The target was the bacterial glycine cleavage system H protein.

Target sequence: MKPEDLLYRESHEWAAIEEEGGSKIATIGISAFAVEQLTDITYLALPQIGKQVAAGEEIGELESVKAIASIYSPVTGEVIAVNETLPEKLELLNDDAYNDGWVAKIRVTDDSSLSGLLDYAAYTKQCQEG

Starting minibinder sequence: SEEERERELEELIDLFENVIERIARATREFEELEERTGEAEREWREKVGRYLNVMRKALEEFEEGELSGEQREIVEILKEILRLLEELMQ

A model of the two together, with the target as the first chain:
Amino acid sequence: MKPEDLLYRESHEWAAIEEEGGSKIATIGISAFAVEQLTDITYLALPQIGKQVAAGEEIGELESVKAIASIYSPVTGEVIAVNETLPEKLELLNDDAYNDGWVAKIRVTDDSSLSGLLDYAAYTKQCQEG
Amino acid sequence: SEEERERELEELIDLFENVIERIARATREFEELEERTGEAEREWREKVGRYLNVMRKALEEFEEGELSGEQREIVEILKEILRLLEELMQ
């Protein structure tokens, strides 16, 4: 997936939206910018499959040698999949943030939650400003 | 530079505040469980242990650089805070 084609939350989660069977499915992960800021990621707490989440709700956690950061859901929906191998291959967050570094898939249950997300241009402007 | 060291110290203090808040939240969640099983206690202890390790490593990294007398006093306070939290987990 190309970062230019993704949606972003201000807290650095990315979302790729696809239509499947009349539903929108959001694949989510952590932007390369955020992963670089954390350095030396040591632990990932994955979201829970089956959990109903609201946009902005904490659904997971990243730990590094010098920081702990929450992972917030970019959309309102149900967690339907998680990348179960990612905690054992944390280098993928650095090496392939927008593909094999995916964290969870969420079936969107409230399409209006997508309206709060930034496109790539807005997100990168935020990152440059601080 | 002195400005950079002061910024790094502020970041360390902010980290301690953030992690202490996370420890408190995890502990409340554990205490509020309908059933505090042995597995739940192990998970709680592992989570808090990881959090304490983050604090300890950040503190150790900051100490590798030069410390003013004031900065050393603050570091000793942070060390005492960490020691007390580690005792909580015994």

All structures and binding outcomes described here were predicted by computation, not measured.

The first mutant carried Tyr51→Lys, Lys57→Val and Glu61→Asp, all in the binder's second helix. Tyr51 had hydrogen-bonded to target Glu61 and lain against target Glu63 and Ile68. Lys57 had grazed target Val65, and the binder's own Glu61 had lacked a steady partner. Against the starting design, this mutant was predicted to bind tighter, and it became the incumbent, the design on which further replacements were made.

Lys51 formed salt bridges with target Glu61 and Glu63 while still touching Ile68. Val57 settled against target Val65, and Asp61 paired with target Lys66. Better matching of charges and nonpolar surfaces plausibly outweighed binder Arg50's looser fit against target Glu63, though no single replacement could be credited.

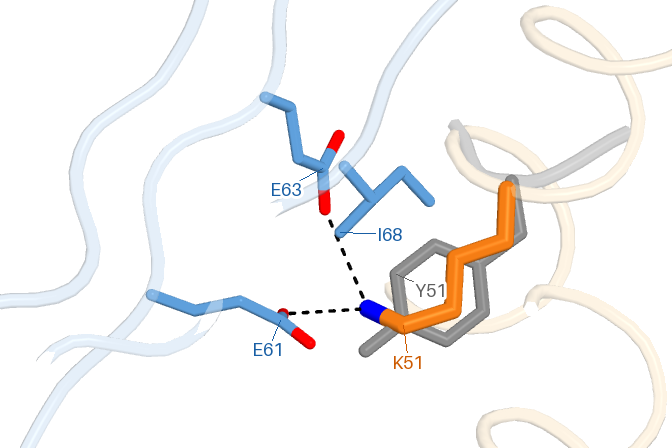
Tyr51→Lys beside target Glu61, Glu63 and Ile68, with the old side chain gray, the new one orange and target residues blue. Here and below, any dashes link polar atoms that lie close in one sampled model; the text counts only contacts that most of the models share.

Val19→Tyr and Arg25→Glu came next, in the first helix. Val19 had rested on target Ile68, and Arg25 had formed a salt bridge with target Glu58. The pair probably impaired binding severely, according to the prediction, and was dropped. The mutant could not be placed reliably on the target. A bulky ring may have crowded Ile68, and a glutamate would be expected to repel Glu58.

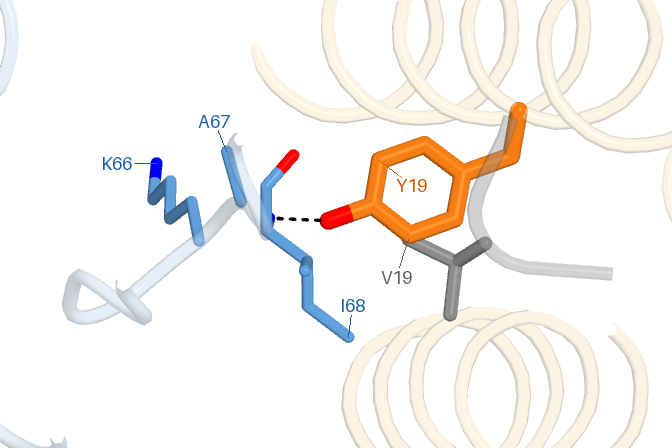
Val19→Tyr with target Lys66, Ala67 and Ile68.

Val57→Lys and Asp61→Glu restored two starting residues, altering the binder's contacts with target Val65 and Lys66, respectively. Adding them was expected to make binding weaker, so the incumbent stayed. Glu61 kept the salt bridge to target Lys66, but Lys57 only skimmed Val65, suggesting that a compact nonpolar side chain suited that spot better. Since Lys51 was retained, the comparison also showed that at least one of its companion replacements mattered.

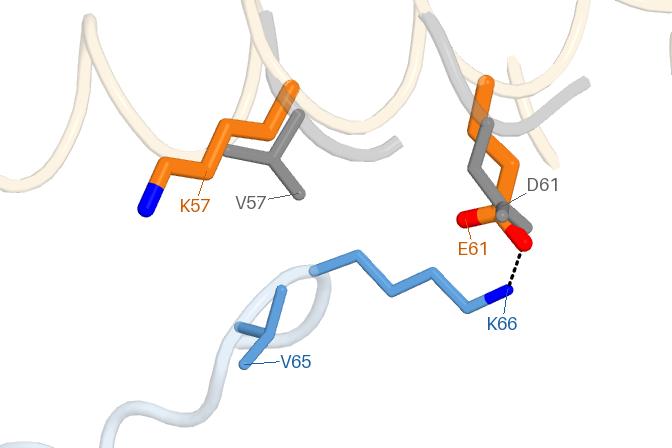
Asp61→Glu and Val57→Lys with target Val65 and Lys66.

Arg22→Glu, Arg25→Lys and Arg50→Lys changed three binder arginines. Arg22 had bridged to target Glu61, leaned on Ile68 and hydrogen-bonded to Ser70. Arg25 had paired with target Glu58, while Arg50, in the second helix, had lain against target Tyr43 and paired with Glu63. In this mutant, predicted binding was greatly diminished, and it was discarded. No dependable complex emerged. The charge reversal at 22, facing an acidic patch, was the obvious suspect, although the lysines may have contributed.

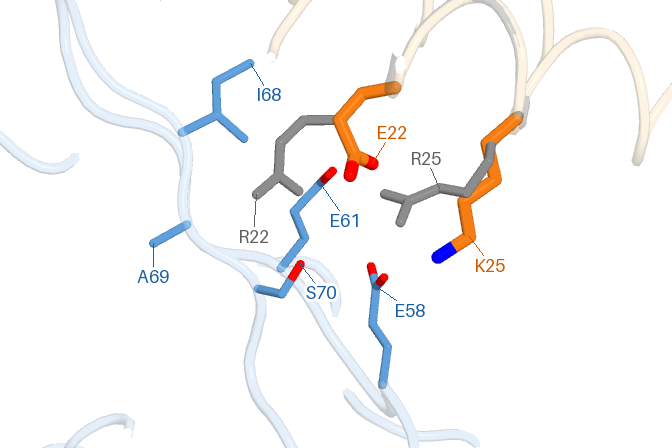
Arg22→Glu and Arg25→Lys, laid onto the incumbent's pose, with target Glu58, Glu61, Ile68, Ala69 and Ser70.

Leu15→Asn, Arg22→Lys and Arg50→Lys left the binder's charge unchanged. Leu15, in the first helix, had brushed target Lys66 and Ala67. Arg22 had engaged target Glu61, Ile68 and Ser70, and Arg50 target Tyr43 and Glu63. Compared with the incumbent, the mutant was modelled as binding far more weakly and was not kept.

Asn15 hydrogen-bonded to the backbone of target Lys66 and Ile68 and touched Ala67. Lys22 kept the arginine's partners and added target Glu58, but Lys50 held on to nothing. Charge alone seemed insufficient: arginine reaches farther than lysine, and its flat tip can share hydrogen bonds with a carboxylate or lie against a ring.

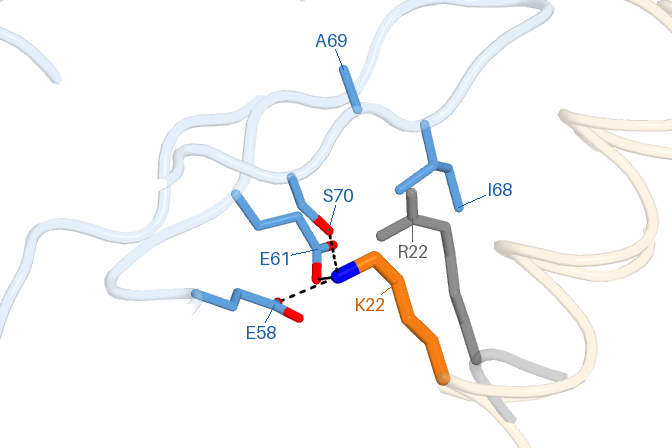
Arg22→Lys with target Glu58, Glu61, Ile68, Ala69 and Ser70.

Arg22→Gln, Arg25→Ile and Asp61→Leu neutralized the binder residues that had paired with target Glu61, Glu58 and Lys66, respectively. Together they probably weakened binding sharply, the prediction indicated, and the incumbent stood. The mutant's position on the target was uncertain. Glutamine can still hydrogen-bond, but none of the new side chains could form a salt bridge, which likely left the target's charges poorly matched.

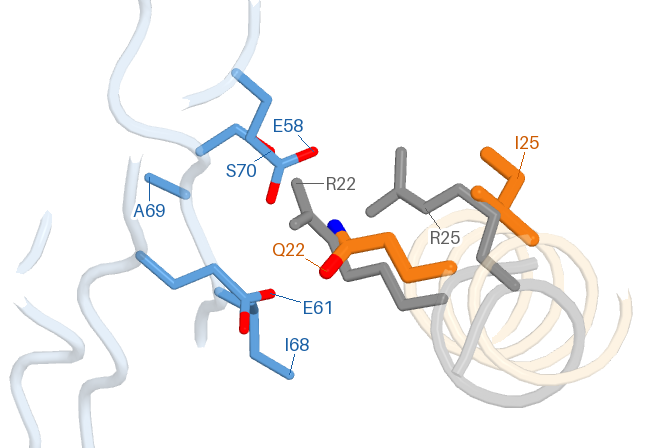
Arg22→Gln and Arg25→Ile with target Glu58, Glu61, Ile68, Ala69 and Ser70.

Arg22→Trp was combined with Val54→Ser. Arg22 had spanned target Glu61, Ile68 and Ser70, and Val54, in the second helix, had nestled against target Lys66, Ala67 and Ile68. Introducing both was expected to make binding much weaker, and they were set aside. The model found no convincing arrangement for the complex. Tryptophan offered bulk without charge, while the small, polar serine presumably covered the target's nonpolar surface less well than valine.

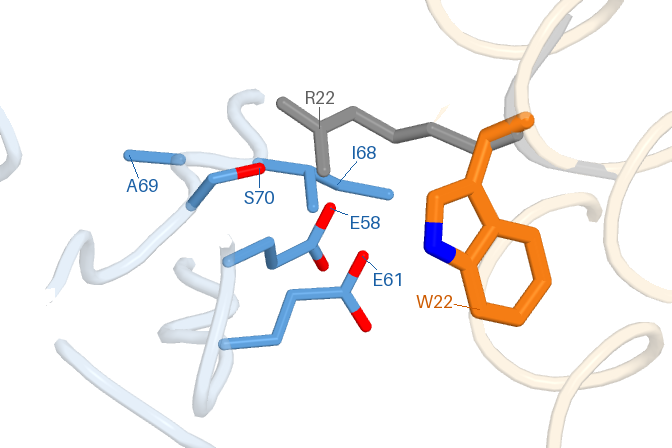
Arg22→Trp, laid onto the incumbent's pose, with target Glu58, Glu61, Ile68, Ala69 and Ser70.

Asn18→Ile altered a first-helix residue that had lightly touched target Ile68, and Arg50→Asn altered the partner of target Tyr43 and Glu63. The mutant's computed binding was strongly reduced, leaving the incumbent in place. With no trustworthy structure to inspect, the cause was open to inference. A short, neutral asparagine could hardly have replaced the arginine's reach and charge, and the effect of Ile18 could not be separated out.

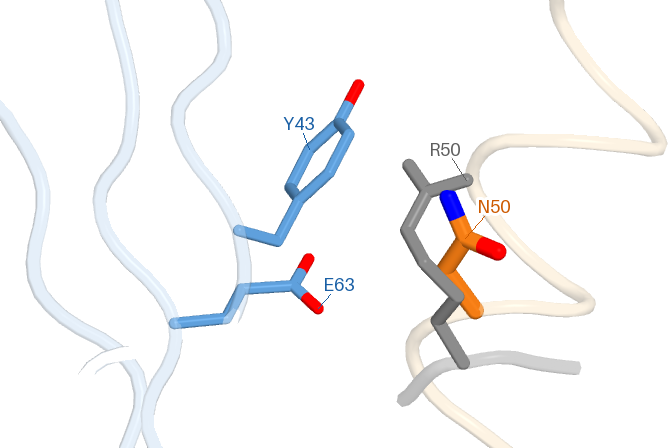
Arg50→Asn with target Tyr43 and Glu63.

Leu15→Gln and Val54→Leu both faced the same stretch of the target. Leu15 had been at the fringe of target Lys66 and Ala67, and Val54 had fitted against Lys66, Ala67 and Ile68. Set beside the incumbent, the mutant was predicted to bind far less tightly and was rejected. It did not dock with any certainty. Leucine preserved the nonpolar character at 54 but may have been too large, hinting, alongside the serine mutant, at a space sized for valine.

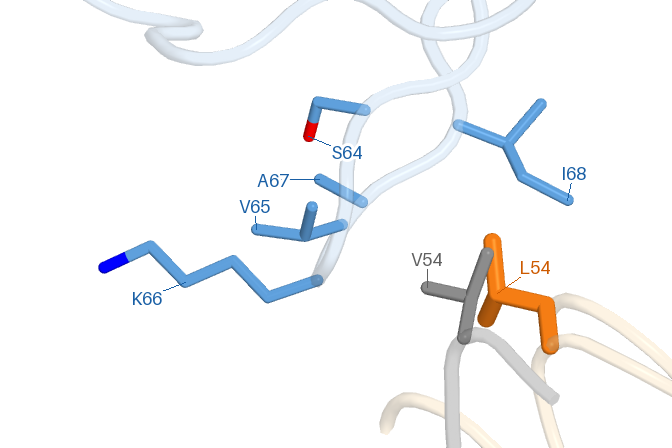
Val54→Leu with target Ser64, Val65, Lys66, Ala67 and Ile68.

Arg50→Leu and Lys51→Phe put nonpolar side chains at adjacent binder positions. Arg50 had contacted target Tyr43 and Glu63, and Lys51 target Glu61, Glu63 and Ile68. These replacements probably caused a large loss of predicted binding and went no further. The binding geometry was unresolved. Greasy side chains might have suited Tyr43 and Ile68, but they would have covered the nearby glutamates without offering a countercharge.

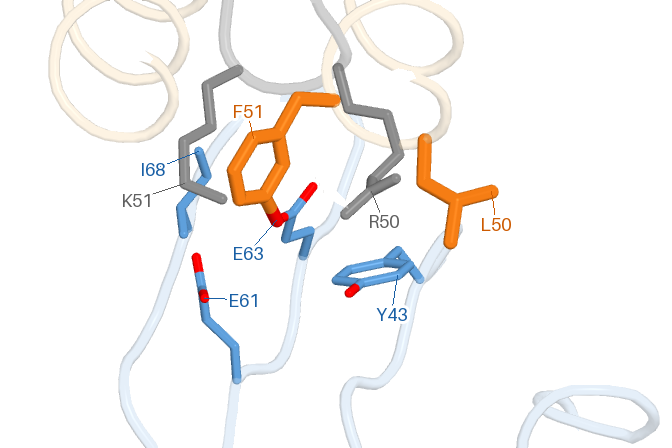
Lys51→Phe and Arg50→Leu with target Tyr43, Glu61, Glu63 and Ile68.

Arg22→Phe and Arg25→Gly replaced the binder arginines that had served target Glu61, Ile68 and Ser70, and target Glu58, respectively. Making these changes was expected to weaken binding greatly, so the incumbent remained. Neither new residue kept a steady contact, and binder Val19 came away from target Ile68. Binder Leu15 now met target Ile68, Arg50 hydrogen-bonded to target Tyr43, and Val57 reached target Lys66. These gains apparently could not compensate, and glycine may also have loosened the helix.

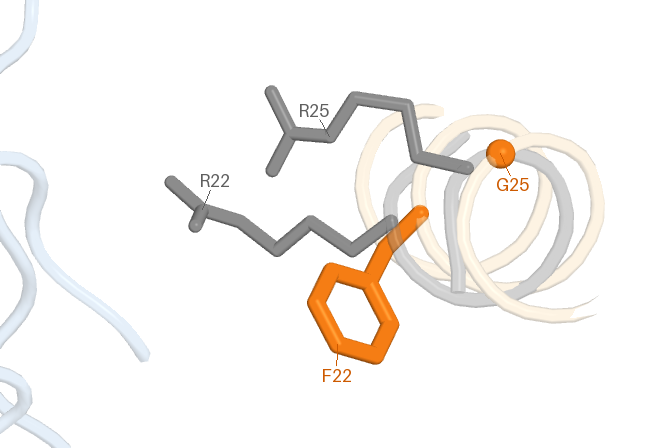
Arg22→Phe and Arg25→Gly, with the incumbent laid onto the mutant's pose and no target residue near enough to draw.

Leu15→Asn returned, this time with Asn53→Lys in the second helix. Leu15 had made only glancing contact with target Lys66 and Ala67, and Asn53 had lacked a stable contact. In this mutant, predicted binding was enhanced, and it became the incumbent.

Asn15 hydrogen-bonded to the backbone of target Lys66. Lys53 just reached target Val65, and binder Val54 gained contact with that valine too. Trading a marginal nonpolar contact for a backbone hydrogen bond plausibly helped, though Lys53 may have shared the credit. The result also pointed to the lysines at 22 and 50 as the trouble in the earlier Asn15 mutant.

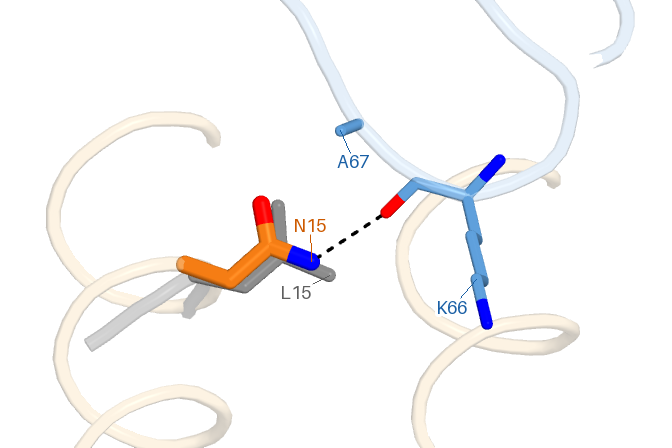
Leu15→Asn with target Lys66 and Ala67.

Val19→Ile enlarged the binder side chain resting on target Ile68, and Leu88→Gln changed a third-helix residue with no regular target contact. Relative to the incumbent, the mutant was computed to bind tighter, and it took over. Ile19 still lay against target Ile68 and Gln88 remained out of contact, so no new partner explained the gain. One extra carbon may have filled the space beside Ile68 more snugly without tyrosine's bulk, but an indirect effect of Gln88 was also possible.

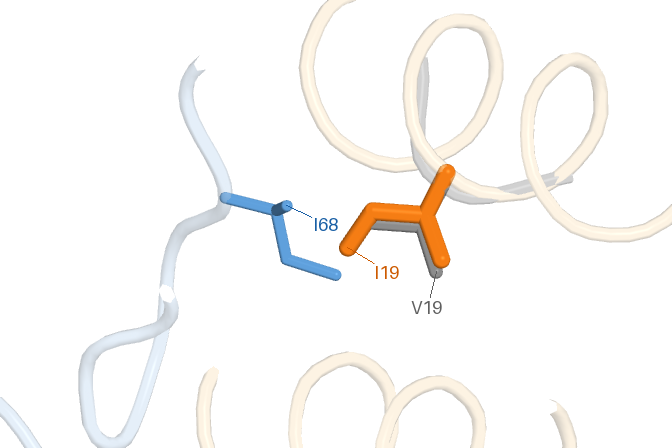
Val19→Ile with target Ile68.

Arg22→Lys was then paired with Arg25→Glu. In the incumbent, Arg22 touched target Ala69 as well as Glu61, Ile68 and Ser70, and Arg25 still bridged to target Glu58. The replacements probably impaired binding, by the model's estimate, and were not adopted. Lys22 formed salt bridges with target Glu58 and Glu61 and kept Ile68 and Ser70, but lost Ala69. Glu25 sat close to target Glu58, turning an attraction into a likely repulsion.

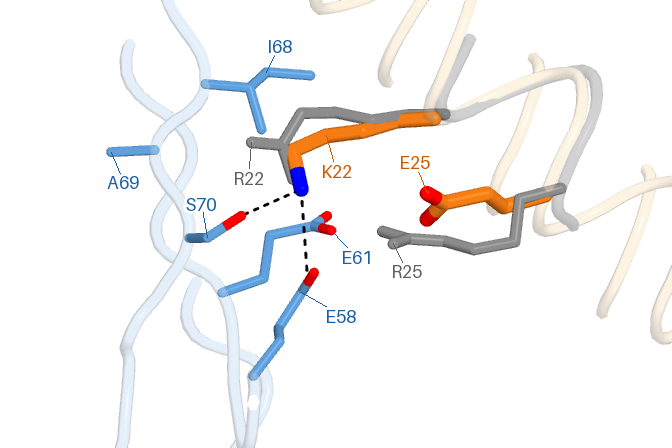
Arg22→Lys and Arg25→Glu with target Glu58, Glu61, Ile68, Ala69 and Ser70.

Arg25→Met and Asp61→Glu changed the binder's salt-bridge partners for target Glu58 and Lys66. Adding them was expected to make binding far weaker, and the incumbent was retained. Met25 found no lasting contact, and binder Arg22 slipped off target Ala69. Glu61 still paired with target Lys66, as it had before. Losing the bridge to Glu58 was a likely cost, but the contacts did not fully explain so large a drop.

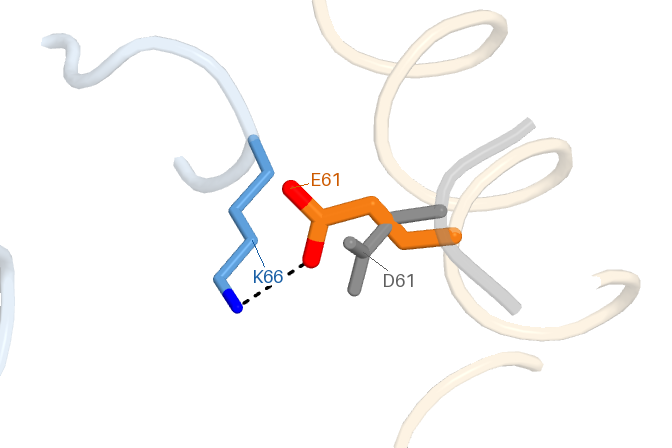
Asp61→Glu with target Lys66.

Ile19→Tyr and Lys51→Tyr placed aromatic rings at two binder positions touching target Ile68. Lys51 had also bridged to target Glu61 and Glu63. The mutant's modelled binding was heavily diminished, and it was abandoned. No credible placement was obtained, as with the previous Tyr19 mutant. The starting design had accommodated Tyr51, so crowding at 19 seemed the likelier cause, perhaps compounded by the loss of the lysine's charge.

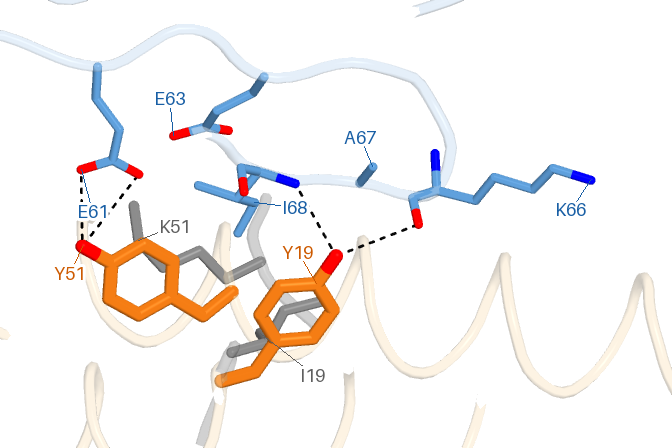
Lys51→Tyr and Ile19→Tyr with target Glu61, Glu63, Lys66, Ala67 and Ile68.

Arg25→Gln altered the partner of target Glu58, and Lys53→Arg altered a binder residue at the edge of target Val65. Versus the incumbent, the mutant was predicted to bind more weakly and was passed over. Arg53 grazed Val65 much as lysine had, whereas Gln25 made no steady contact. This pointed to the lost salt bridge and suggested that polarity alone was not enough at 25.

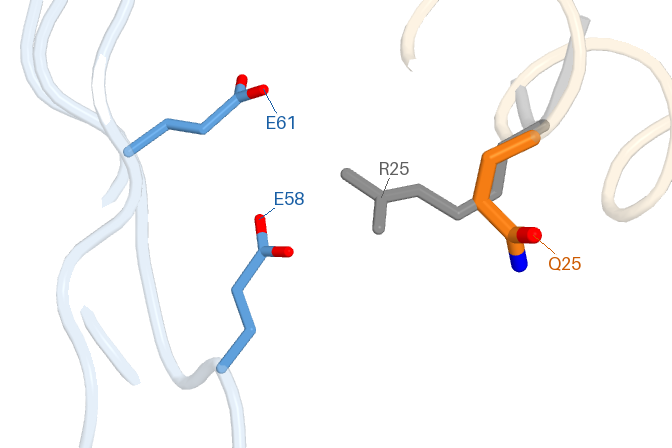
Arg25→Gln with target Glu58 and Glu61.

Ile19→Val, Arg22→Lys and Lys53→His were tried together. Ile19 had leaned on target Ile68, Arg22 had engaged target Glu61, Ile68, Ala69 and Ser70, and Lys53 had brushed target Val65. The combination probably reduced binding steeply, as computed, and was not carried forward. Val19 still touched Ile68. Lys22 again gained Glu58 and lost Ala69, while His53 fell out of contact. Small losses of fit may have accumulated, though the contacts accounted poorly for the size of the decline.

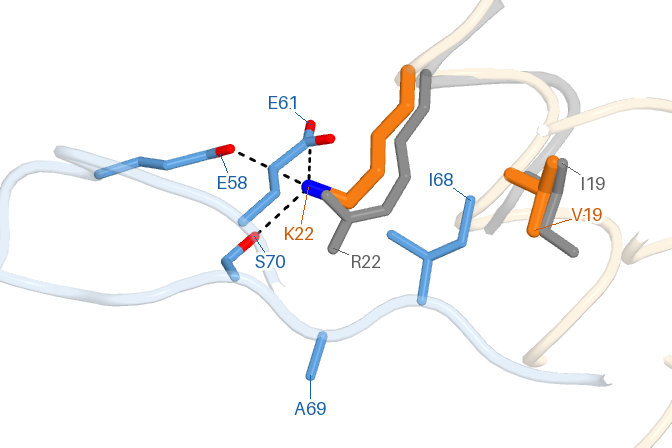
Arg22→Lys and Ile19→Val with target Glu58, Glu61, Ile68, Ala69 and Ser70.

Arg22→Trp and Arg25→Ile put hydrophobic side chains where the binder's arginines had paired with target Glu61 and Glu58, and where Arg22 had also met Ile68, Ala69 and Ser70. Introducing them was expected to make binding much weaker, and the incumbent held. The model could not settle on a bound arrangement. As in the other mutants lacking both positive charges, the acidic patch was presumably left without suitable partners.

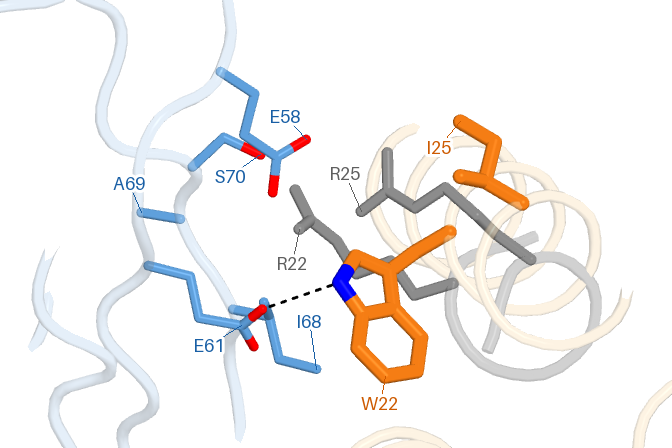
Arg22→Trp and Arg25→Ile with target Glu58, Glu61, Ile68, Ala69 and Ser70.

The best design overall carried Leu15→Asn, Val19→Ile, Tyr51→Lys, Asn53→Lys, Lys57→Val, Glu61→Asp and Leu88→Gln. It was predicted to bind far better than the starting design, and its interface was modelled with confidence.

Final sequence: SEEERERELEELIDNFENIIERIARATREFEELEERTGEAEREWREKVGRKLKVMRVALEDFEEGELSGEQREIVEILKEILRLLEEQMQ

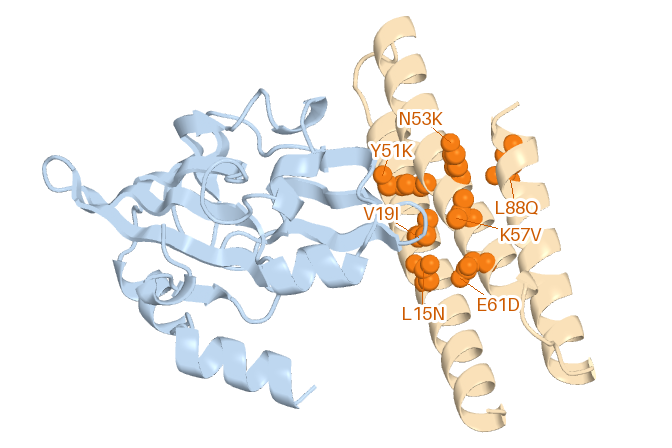
The final complex, with the target pale blue, the binder pale orange and side chains that differ from the start shown as orange spheres.

For this target, the predictions favored long, positively charged side chains facing the acidic strand residues and the nearby loop. Binder Arg22 met target Glu61, Ile68, Ala69 and Ser70, and Arg25 met target Glu58. Binder Arg50 met target Tyr43 and Glu63, and Lys51 spanned target Glu61 and Glu63. The opposite pairing applied at target Lys66, where binder Asp61 supplied a negative charge.

Between these charges, the predictions favored closely fitted aliphatic residues: binder Ile19 against target Ile68, Val54 along target Val65 to Ile68, Val57 against target Val65, and Ala58 against target Lys66. Binder Asn15 and Asn18 provided hydrogen bonds to the backbone of target Lys66 and Ile68, respectively. Lys53 and Gln88 came along in improved mutants but had little or no direct contact.

The predictions disfavored neutral or acidic residues at binder positions 22, 25 and 50, and even mutants with lysine there fared worse. The same held for mutants with tyrosine at 19, a ring in place of Lys51, serine or leucine at 54, or glutamate in place of Asp61. Because every mutant combined replacements, these preferences were inferred from recurring patterns and modelled contacts, and no residue's effect was established alone.